Editing a minibinder against a passerine LRAT domain protein

The starting design is an 82-residue minibinder that lays two helices and their connecting loop against an LRAT domain-containing protein from Passeriformes, the perching birds.

Target sequence, possibly one domain of the protein: MHIPDMKDDKGDPKPGDLIEIKRGHDAHWALYVGDGYVIHVTPVDEGVASLAAESETSLIMKVKMEHLREVAGDDSWAVNNKYDQNCTPLPLNEIIWRAERCIGKDIVYDVFDFKSDDFVRKLRYGGQVSGTG

Starting binder: MEESEEEIRRDLEKLLKRLQEAEAKRGFSEEEVEKLKKFIDWIFSSLRHKYKKKYAKLLDKLKDEFIAFAERALERLRRKKQ

Folding the sequences together gives this model.
């Protein structure tokens, strides 16, 4: 007897997969790195209040590695590698190596140029993805 | 470590003040105001997810204040076009 997953887990993610988490009007995106863990950017208290001195419209986000269950909470999520249609993923070891090098780093975002999937797209595809939403 | 309610209020009020000062100094275009509204939605969705019901009234109130600021900025732009 097979009992399918009761949550919105639509397949088992593999390392390098992009995870789309449905939240608000825009999705929250993460990169799966294995063993239930993802890497993503998130607002933190310092990122809300601590901005780059060169712009009043920038804030700092933190790159974190967290368990997908914690990041998604009760929100539905799915693997969504939709940009594979137009871009070739980097080799898996390069995707993971680049993602791991980012853990704990700050990323400065301008509020007028923010795209929620930009960080993970750059990890999976490198410089191939530009100007697409 | 999660922020306390007062720290969240303080941090978000500082951000709002900075955005107000930027708008007063240089103005925002209509396109910039629309992008700001999208960013406001994303930030508050993320905070509501992080804190769930814990600070929901505070976060809803602050989101309304950010949106009100954006709407006033848009209204100022439309008055200048008349």
């Amino acid at each position: 007897m097979h009992i399918p997953d009761m949550k919105d887990d639509k397949g088992d993610p593999k390392p390098g997969d992009l995870i789309e988490i449905k939240r608000g009007h825009d999705a929250h995106w993460a990169l799966y790195v294995g063993d239930g863990y993802v890497i993503h950017v998130t607002p933190v208290d310092e990122g809300v209040a601590s901005l780059a001195a060169e712009s009043e419209t920038s804030l700092i986000m933190k790159v974190k590695m967290e368990h997908l269950r914690e990041v998604a909470g009760d929100d539905s999520w799915a693997v969504n590698n939709k940009y594979d249609q137009n871009c070739t993923p980097l080799p898996l070891n390069e995707i993971i190596w680049r993602a791991e090098r980012c853990i704990g780093k700050d990323i400065v975002y301008d509020v007028f140029d923010f795209k929620s999937d930009d960080f993970v797209r750059k990890l999976r595809y490198g410089g191939q993805v530009s100007g697409t939403g | 470590m999660e922020e306390s309610e007062e720290e969240i209020r303080r941090d978000l009020e500082k951000l709002l003040k900075r955005l107000q000062e930027a708008e007063a100094k240089r103005g925002f275009s209509e396109e910039e105001v629309e992008k700001l509204k999208k960013f406001i939605d994303w930030i508050f969705s993320s905070l509501r997810h992080k804190y769930k019901k814990k600070y929901a009234k505070l976060l809803d109130k602050l989101k309304d204040e950010f949106i009100a600021f954006a709407e006033r900025a848009l209204e100022r732009l439309r008055r200048k076009k008349q």

The binder's first helix runs along target Val48, Leu51, Glu56 and Thr57. Its second reaches from target Phe112, across a nonpolar patch of Pro43, Leu59, Met61, Val111 and Phe114, to Arg23 and His25. All structures and effects on binding here are computed predictions, not measurements. Each variant is compared with the baseline, the best design so far.

1. What happens when binder Leu15 goes to Phe and Glu32 to Leu? Prediction: Predicted affinity holds about steady, and the baseline stays. In the first helix, Phe15 trades leucine's contact with target Leu51 for Leu59 and Val111, plausibly one greasy contact replacing another. In the second, Leu32 rests against target Phe112 just as the glutamate does.

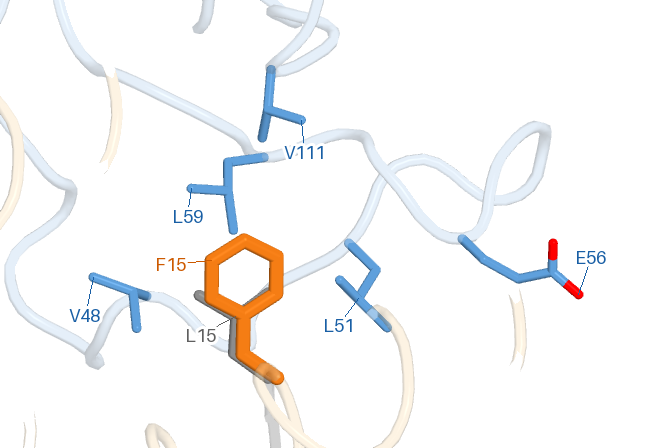
Leu15 to Phe near target Leu51, Leu59 and Val111, with the old side chain gray, the new one orange and target residues blue. Dashes in these pictures mark polar contacts in a single prediction; the text counts only contacts that most of the models share.

2. How does the binder fare with Glu32 to Leu and Asp41 to Ser, both in its second helix? Prediction: The pair is predicted to be harmless, but is not kept. Leu32 again meets target Phe112. Asp41 lies against target His25 and hydrogen-bonds to its backbone, whereas Ser41 bonds to target Asp26, so one polar link may substitute for the other.

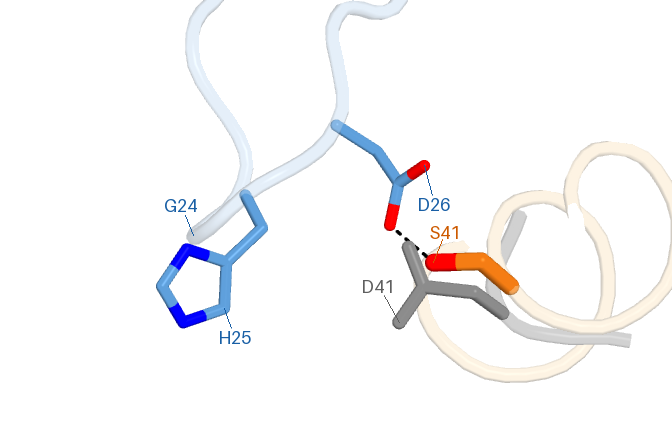
Asp41 to Ser beside target His25 and Asp26.

3. What follows from binder Ala22 to Ser and Phe39 to Trp? Prediction: Predicted affinity is little changed, so neither edit carries forward. The hydroxyl of Ser22, in the first helix, adds a hydrogen bond to target Glu56. Trp39, in the second, keeps target Leu59, Val111 and Phe114 but loses Met61. The gain and loss may cancel, or both may be minor.

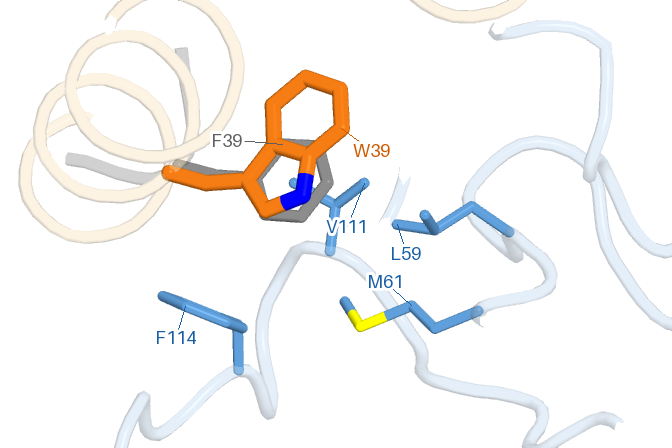
Phe39 to Trp among target Leu59, Met61, Val111 and Phe114.

4. What is the effect of Leu36 to Met and His49 to Ser in the binder's second helix? Prediction: The variant is predicted to bind about as well, leaving the baseline in place. Met36 settles against target Val111 and Phe112, which leucine only grazes. Ser49 still touches target Arg23 but gives up histidine's hydrogen bonds to Arg23, Asp75 and the Val71 backbone, suggesting that these are dispensable.

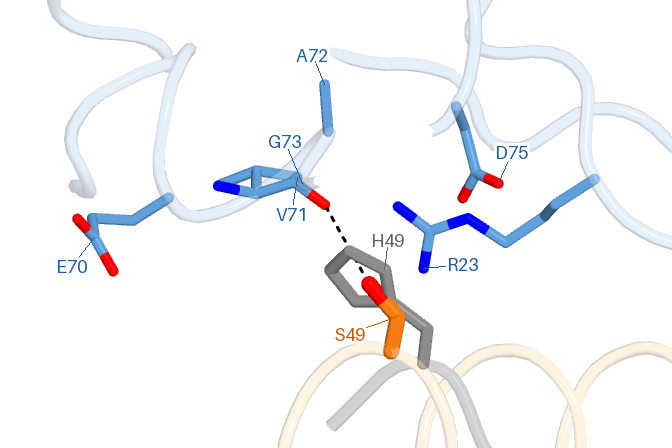
His49 to Ser near target Arg23, Val71 and Asp75.

5. How do binder Glu32 to Phe and Trp42 to Met play out? Prediction: Predicted affinity decreases, and both edits are dropped. Phe32 spreads from target Phe112 to Thr57 and Val111, while Met42 retains tryptophan's partners, target Pro43, Met61 and Phe114. Binder Leu19, Lys25 and Phe28 lose contacts with target Thr57, Glu56 and Phe112, respectively. The new ring may crowd these neighbors, or methionine may cover the patch less fully than tryptophan.

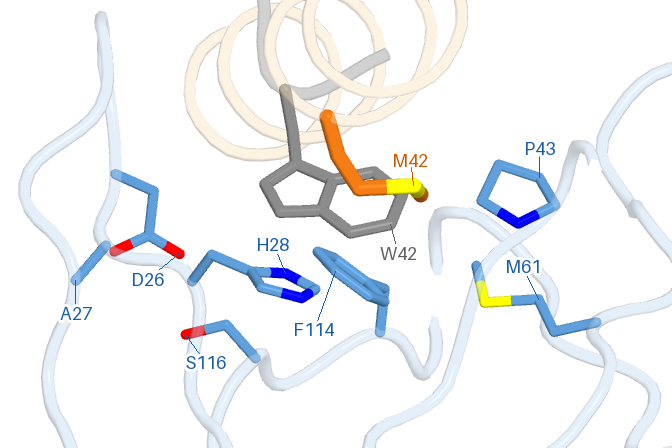
Trp42 to Met beside target Pro43, Met61 and Phe114.

6. What comes of binder Met1 to Ser and His49 to Val? Prediction: This variant is predicted to bind better and becomes the baseline. Neither residue at the chain's start holds a lasting target contact. Val49 sheds histidine's hydrogen bonds and stays against target Arg23, while binder Glu3 now reaches target Glu46. Valine may suit the arginine's hydrocarbon stem, but the contacts do not clearly explain the gain.

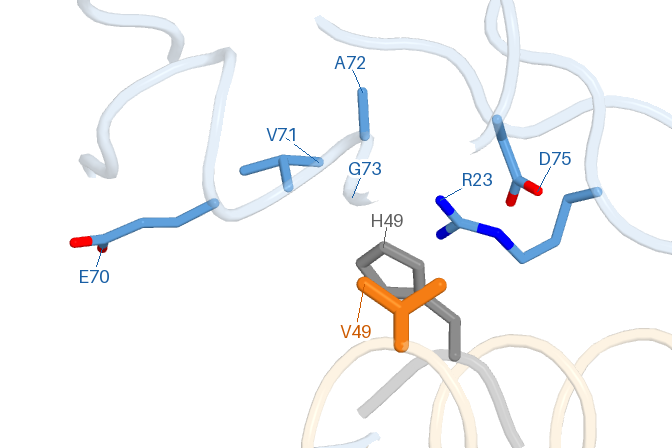
His49 to Val near target Arg23, Val71 and Ala72.

7. What do Phe28 to Tyr, in the binder's connecting loop, and Glu32 to Val do? Prediction: Together they are predicted to be harmful, so the baseline stands. Both positions still meet target Phe112, but Tyr28 loses phenylalanine's contact with target Thr57. The added hydroxyl may fit poorly, or valine, a weak helix former, may unsettle the second helix.

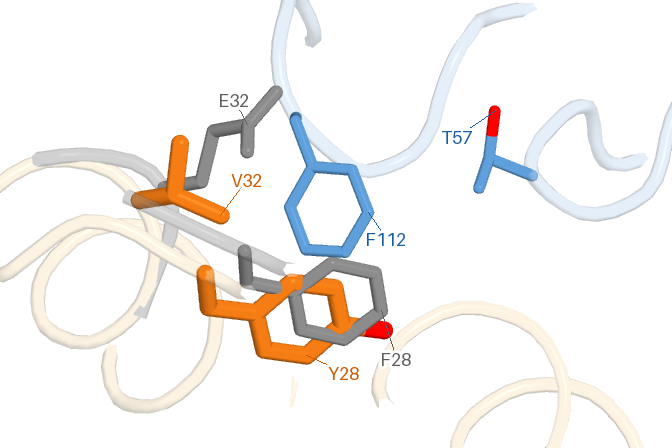
Phe28 to Tyr and Glu32 to Val beside target Thr57 and Phe112.

8. How does the design respond to binder Asp41 to Tyr and Lys50 to Met? Prediction: Predicted affinity increases, and both edits enter the baseline. Tyr41 gives up aspartate's hydrogen bonds to target His25 but stays against it, where an aromatic ring could suit the histidine. Lys50 contacts target Val44, whereas the uncharged Met50 only brushes the stretch from Thr42 to Asp45. Binder Leu36 also gains target Val111, and binder Lys53 forms a salt bridge with target Asp74, so the benefit may be partly indirect.

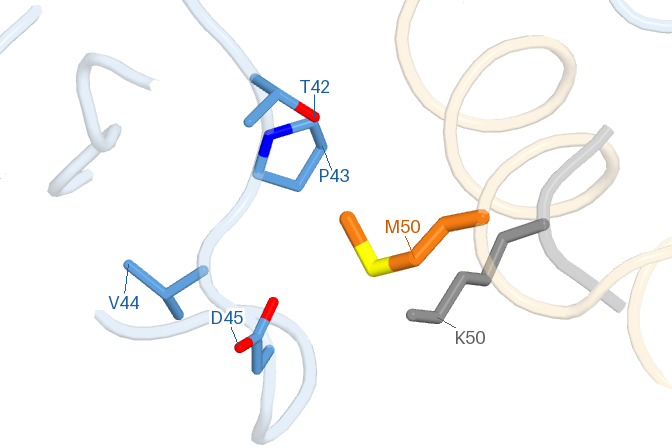
Lys50 to Met along target Thr42, Pro43, Val44 and Asp45.

9. What happens with the neighboring binder edits Tyr41 to Glu and Trp42 to Phe? Prediction: The variant is predicted to bind worse and is set aside. Glu41 lets go of target His25. Phe42 keeps target His28, Pro43, Met61 and Phe114 but, lacking tryptophan's ring NH, loses the hydrogen bond to His28. Binder Leu19 and Leu36 also lose contacts, and new polar links elsewhere apparently fail to compensate.

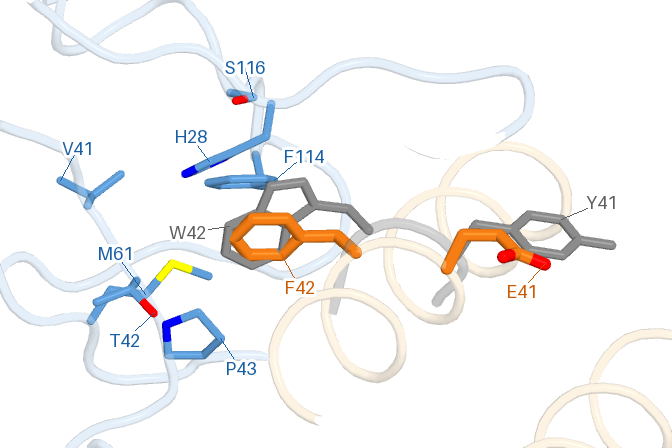
Trp42 to Phe and Tyr41 to Glu, with target His28, Pro43, Met61 and Phe114.

10. Where do binder Leu19 to Phe and Ser46 to Asn leave the design? Prediction: Predicted affinity stays roughly level, and the baseline is retained. Phe19, in the first helix, shifts from target Thr57 to Val111, while binder Leu36 loses Val111 and Phe112. Asn46 remains against target Pro43 and adds a hydrogen bond to Arg23. Contacts seem to be redistributed with no net benefit.

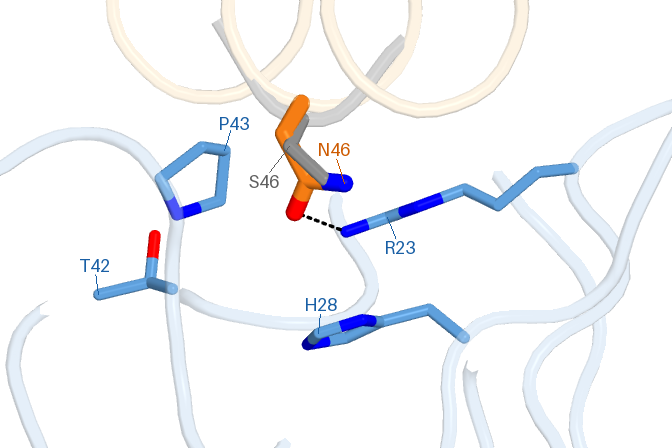
Ser46 to Asn near target Arg23 and Pro43.

11. What results from binder Glu21 to Lys and Leu36 to Trp? Prediction: Predicted affinity decreases, so neither is adopted. Lys21, in the first helix, makes no lasting contact despite having the opposite charge to target Glu56, which Glu21 skims. Trp36 meets target Val111 and Phe112 as leucine does, but binder Leu19 loses target Thr57 and binder Lys53 loses its salt bridge. Since methionine is tolerated at position 36, tryptophan's bulk may be shifting the fit.

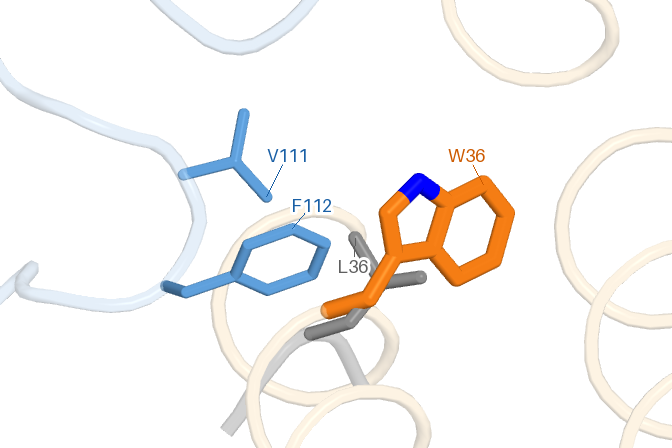
Leu36 to Trp beside target Val111 and Phe112.

12. How does the binder do with Asp11 to Asn and Ile43 to Tyr? Prediction: The pair is predicted to be helpful and forms the new baseline. Asn11, in the first helix, sits against target Gly47, which aspartate only skims. Tyr43 extends isoleucine's contact with target Pro43 to Leu59 and Met61, plausibly covering more of the nonpolar patch. Binder Arg18 and Lys25 also gain polar links to target Glu56. Neither edit is tested alone, so the credit cannot be divided.

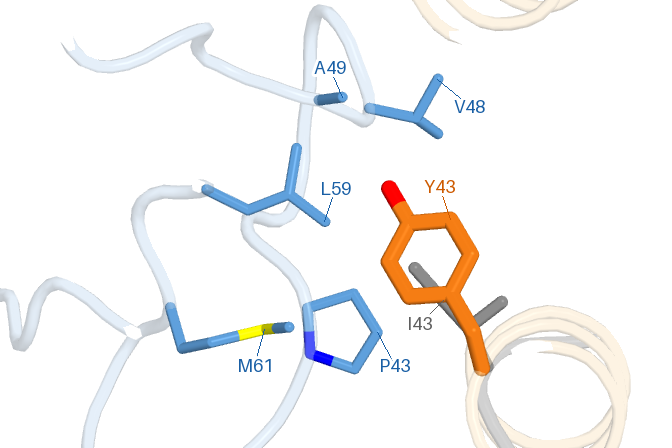
Ile43 to Tyr among target Pro43, Leu59 and Met61.

13. What is the outcome of binder Arg18 to Lys and Lys52 to Arg? Prediction: These charge-preserving edits are predicted to be neutral, and the baseline remains. Arg18 hydrogen-bonds to the backbone of target Ala52, Ser55 and Glu56, whereas Lys18 only brushes that loop. Arg52, just past the second helix, preserves the salt bridge to target Glu70. The backbone bonds may matter less than their appearance suggests.

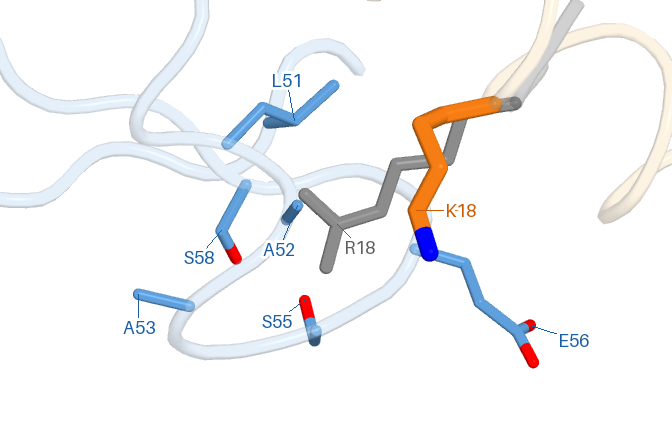
Arg18 to Lys along target Leu51, Ala52, Ser55 and Glu56.

14. What follows when binder Leu19 goes to Gln and Trp42 to Tyr? Prediction: This design is predicted to bind worse and is not carried forward. Gln19 exchanges contact with target Thr57 for a hydrogen bond to the Glu56 backbone. Tyr42 keeps the hydrogen bond to target His28 but loses Asp26, Pro43 and Met61, and binder Phe39 loses Met61 too. Thinner nonpolar coverage is a likely cause.

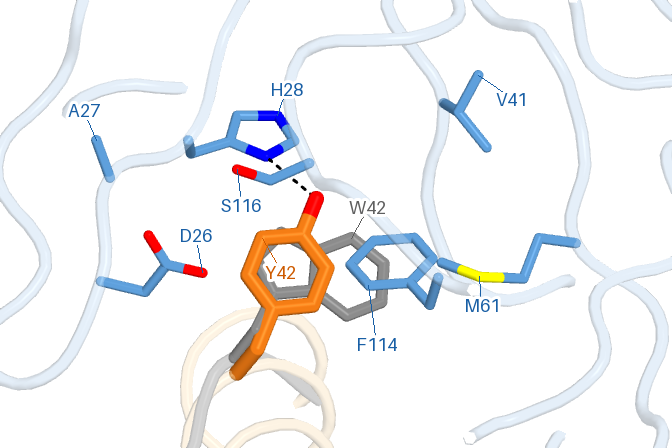
Trp42 to Tyr near target Asp26, His28, Met61 and Phe114.

15. How do Leu47 to Val and Val49 to Phe, late in the binder's second helix, turn out? Prediction: The combination is predicted to be harmful, and the baseline is kept. Val47 adds target Val48 to Pro43, and Phe49 spreads beyond target Arg23 and Val71 to Glu70, Ala72 and Gly73. However, binder Ser45, Met50 and Lys53 lose target Arg23, Asp45 and Asp74, respectively. The larger ring may push this end of the helix out of place.

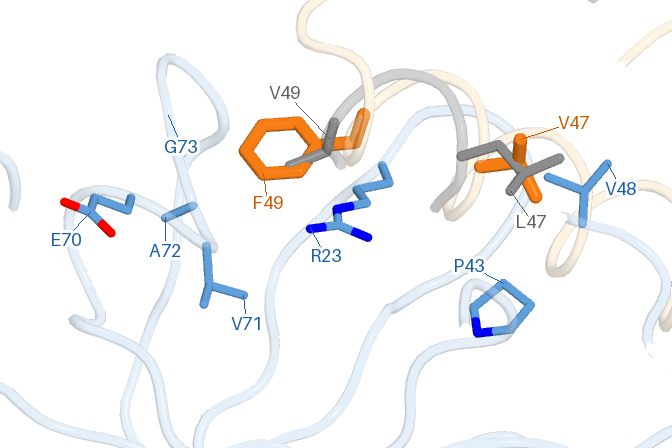
Val49 to Phe and Leu47 to Val, with target Arg23, Pro43, Val48 and Val71.

16. What do binder Ser46 to Thr and Met50 to Leu bring? Prediction: Predicted affinity is essentially unchanged, so the baseline stays. Thr46 remains against target Pro43 without serine's hydrogen bond to Arg23. Leu50 keeps target Asp45 but not methionine's contacts with Pro43 and Val44. These particular contacts appear to contribute little.

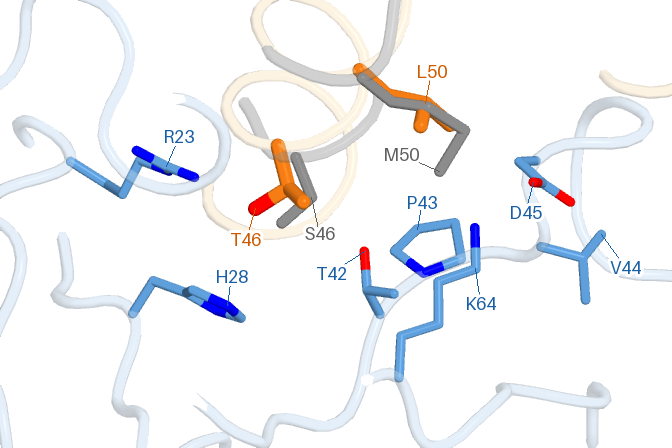
Met50 to Leu and Ser46 to Thr near target Arg23, Pro43, Val44 and Asp45.

The best design overall is variant 12, which carries Met1 to Ser, Asp11 to Asn, Asp41 to Tyr, Ile43 to Tyr, His49 to Val and Lys50 to Met. It is predicted to bind far better than the starting design, with a confidently modelled interface.

Final binder: SEESEEEIRRNLEKLLKRLQEAEAKRGFSEEEVEKLKKFIYWYFSSLRVMYKKKYAKLLDKLKDEFIAFAERALERLRRKKQ

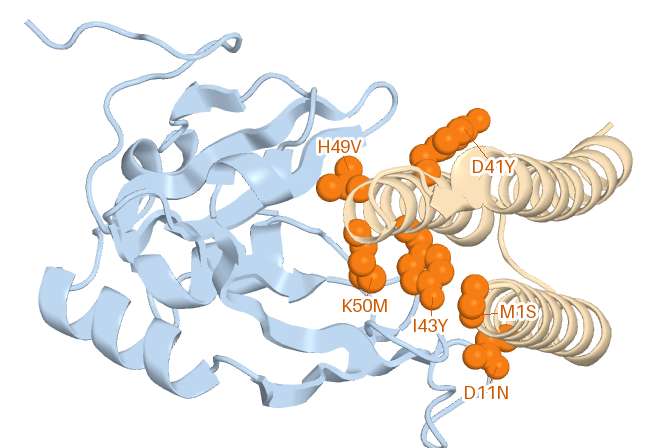
The final complex, with the target pale blue, the binder pale orange and side chains that differ from the start as orange spheres.

What does this target want from a binder? Since the edits come in pairs, preferences at single positions are inferences. The predictions favor an aromatic core of binder Phe39, Trp42 and Tyr43 over target Pro43, Leu59, Met61, Val111 and Phe114. Tryptophan at 42 combines broad coverage with a hydrogen bond to target His28, and every variant replacing it is predicted to bind worse.

Around that core, the predictions favor binder Tyr41 against target His25, compact Val49 against target Arg23 and Val71, and uncharged Met or Leu at binder position 50. Nonpolar binder Leu19, Phe28 and Leu36 cover target Thr57, Val111 and Phe112. At the edges, binder Lys25, Lys52 and Lys53 pair with target Glu56, Glu70 and Asp74.

The predictions give no reason to chase extra hydrogen bonds at binder positions 22 or 46. They caution against bulky rings at 32, 36 and 49, a glutamate at 41 and a smaller side chain at 42, especially where an edit costs neighboring residues their hold on the target.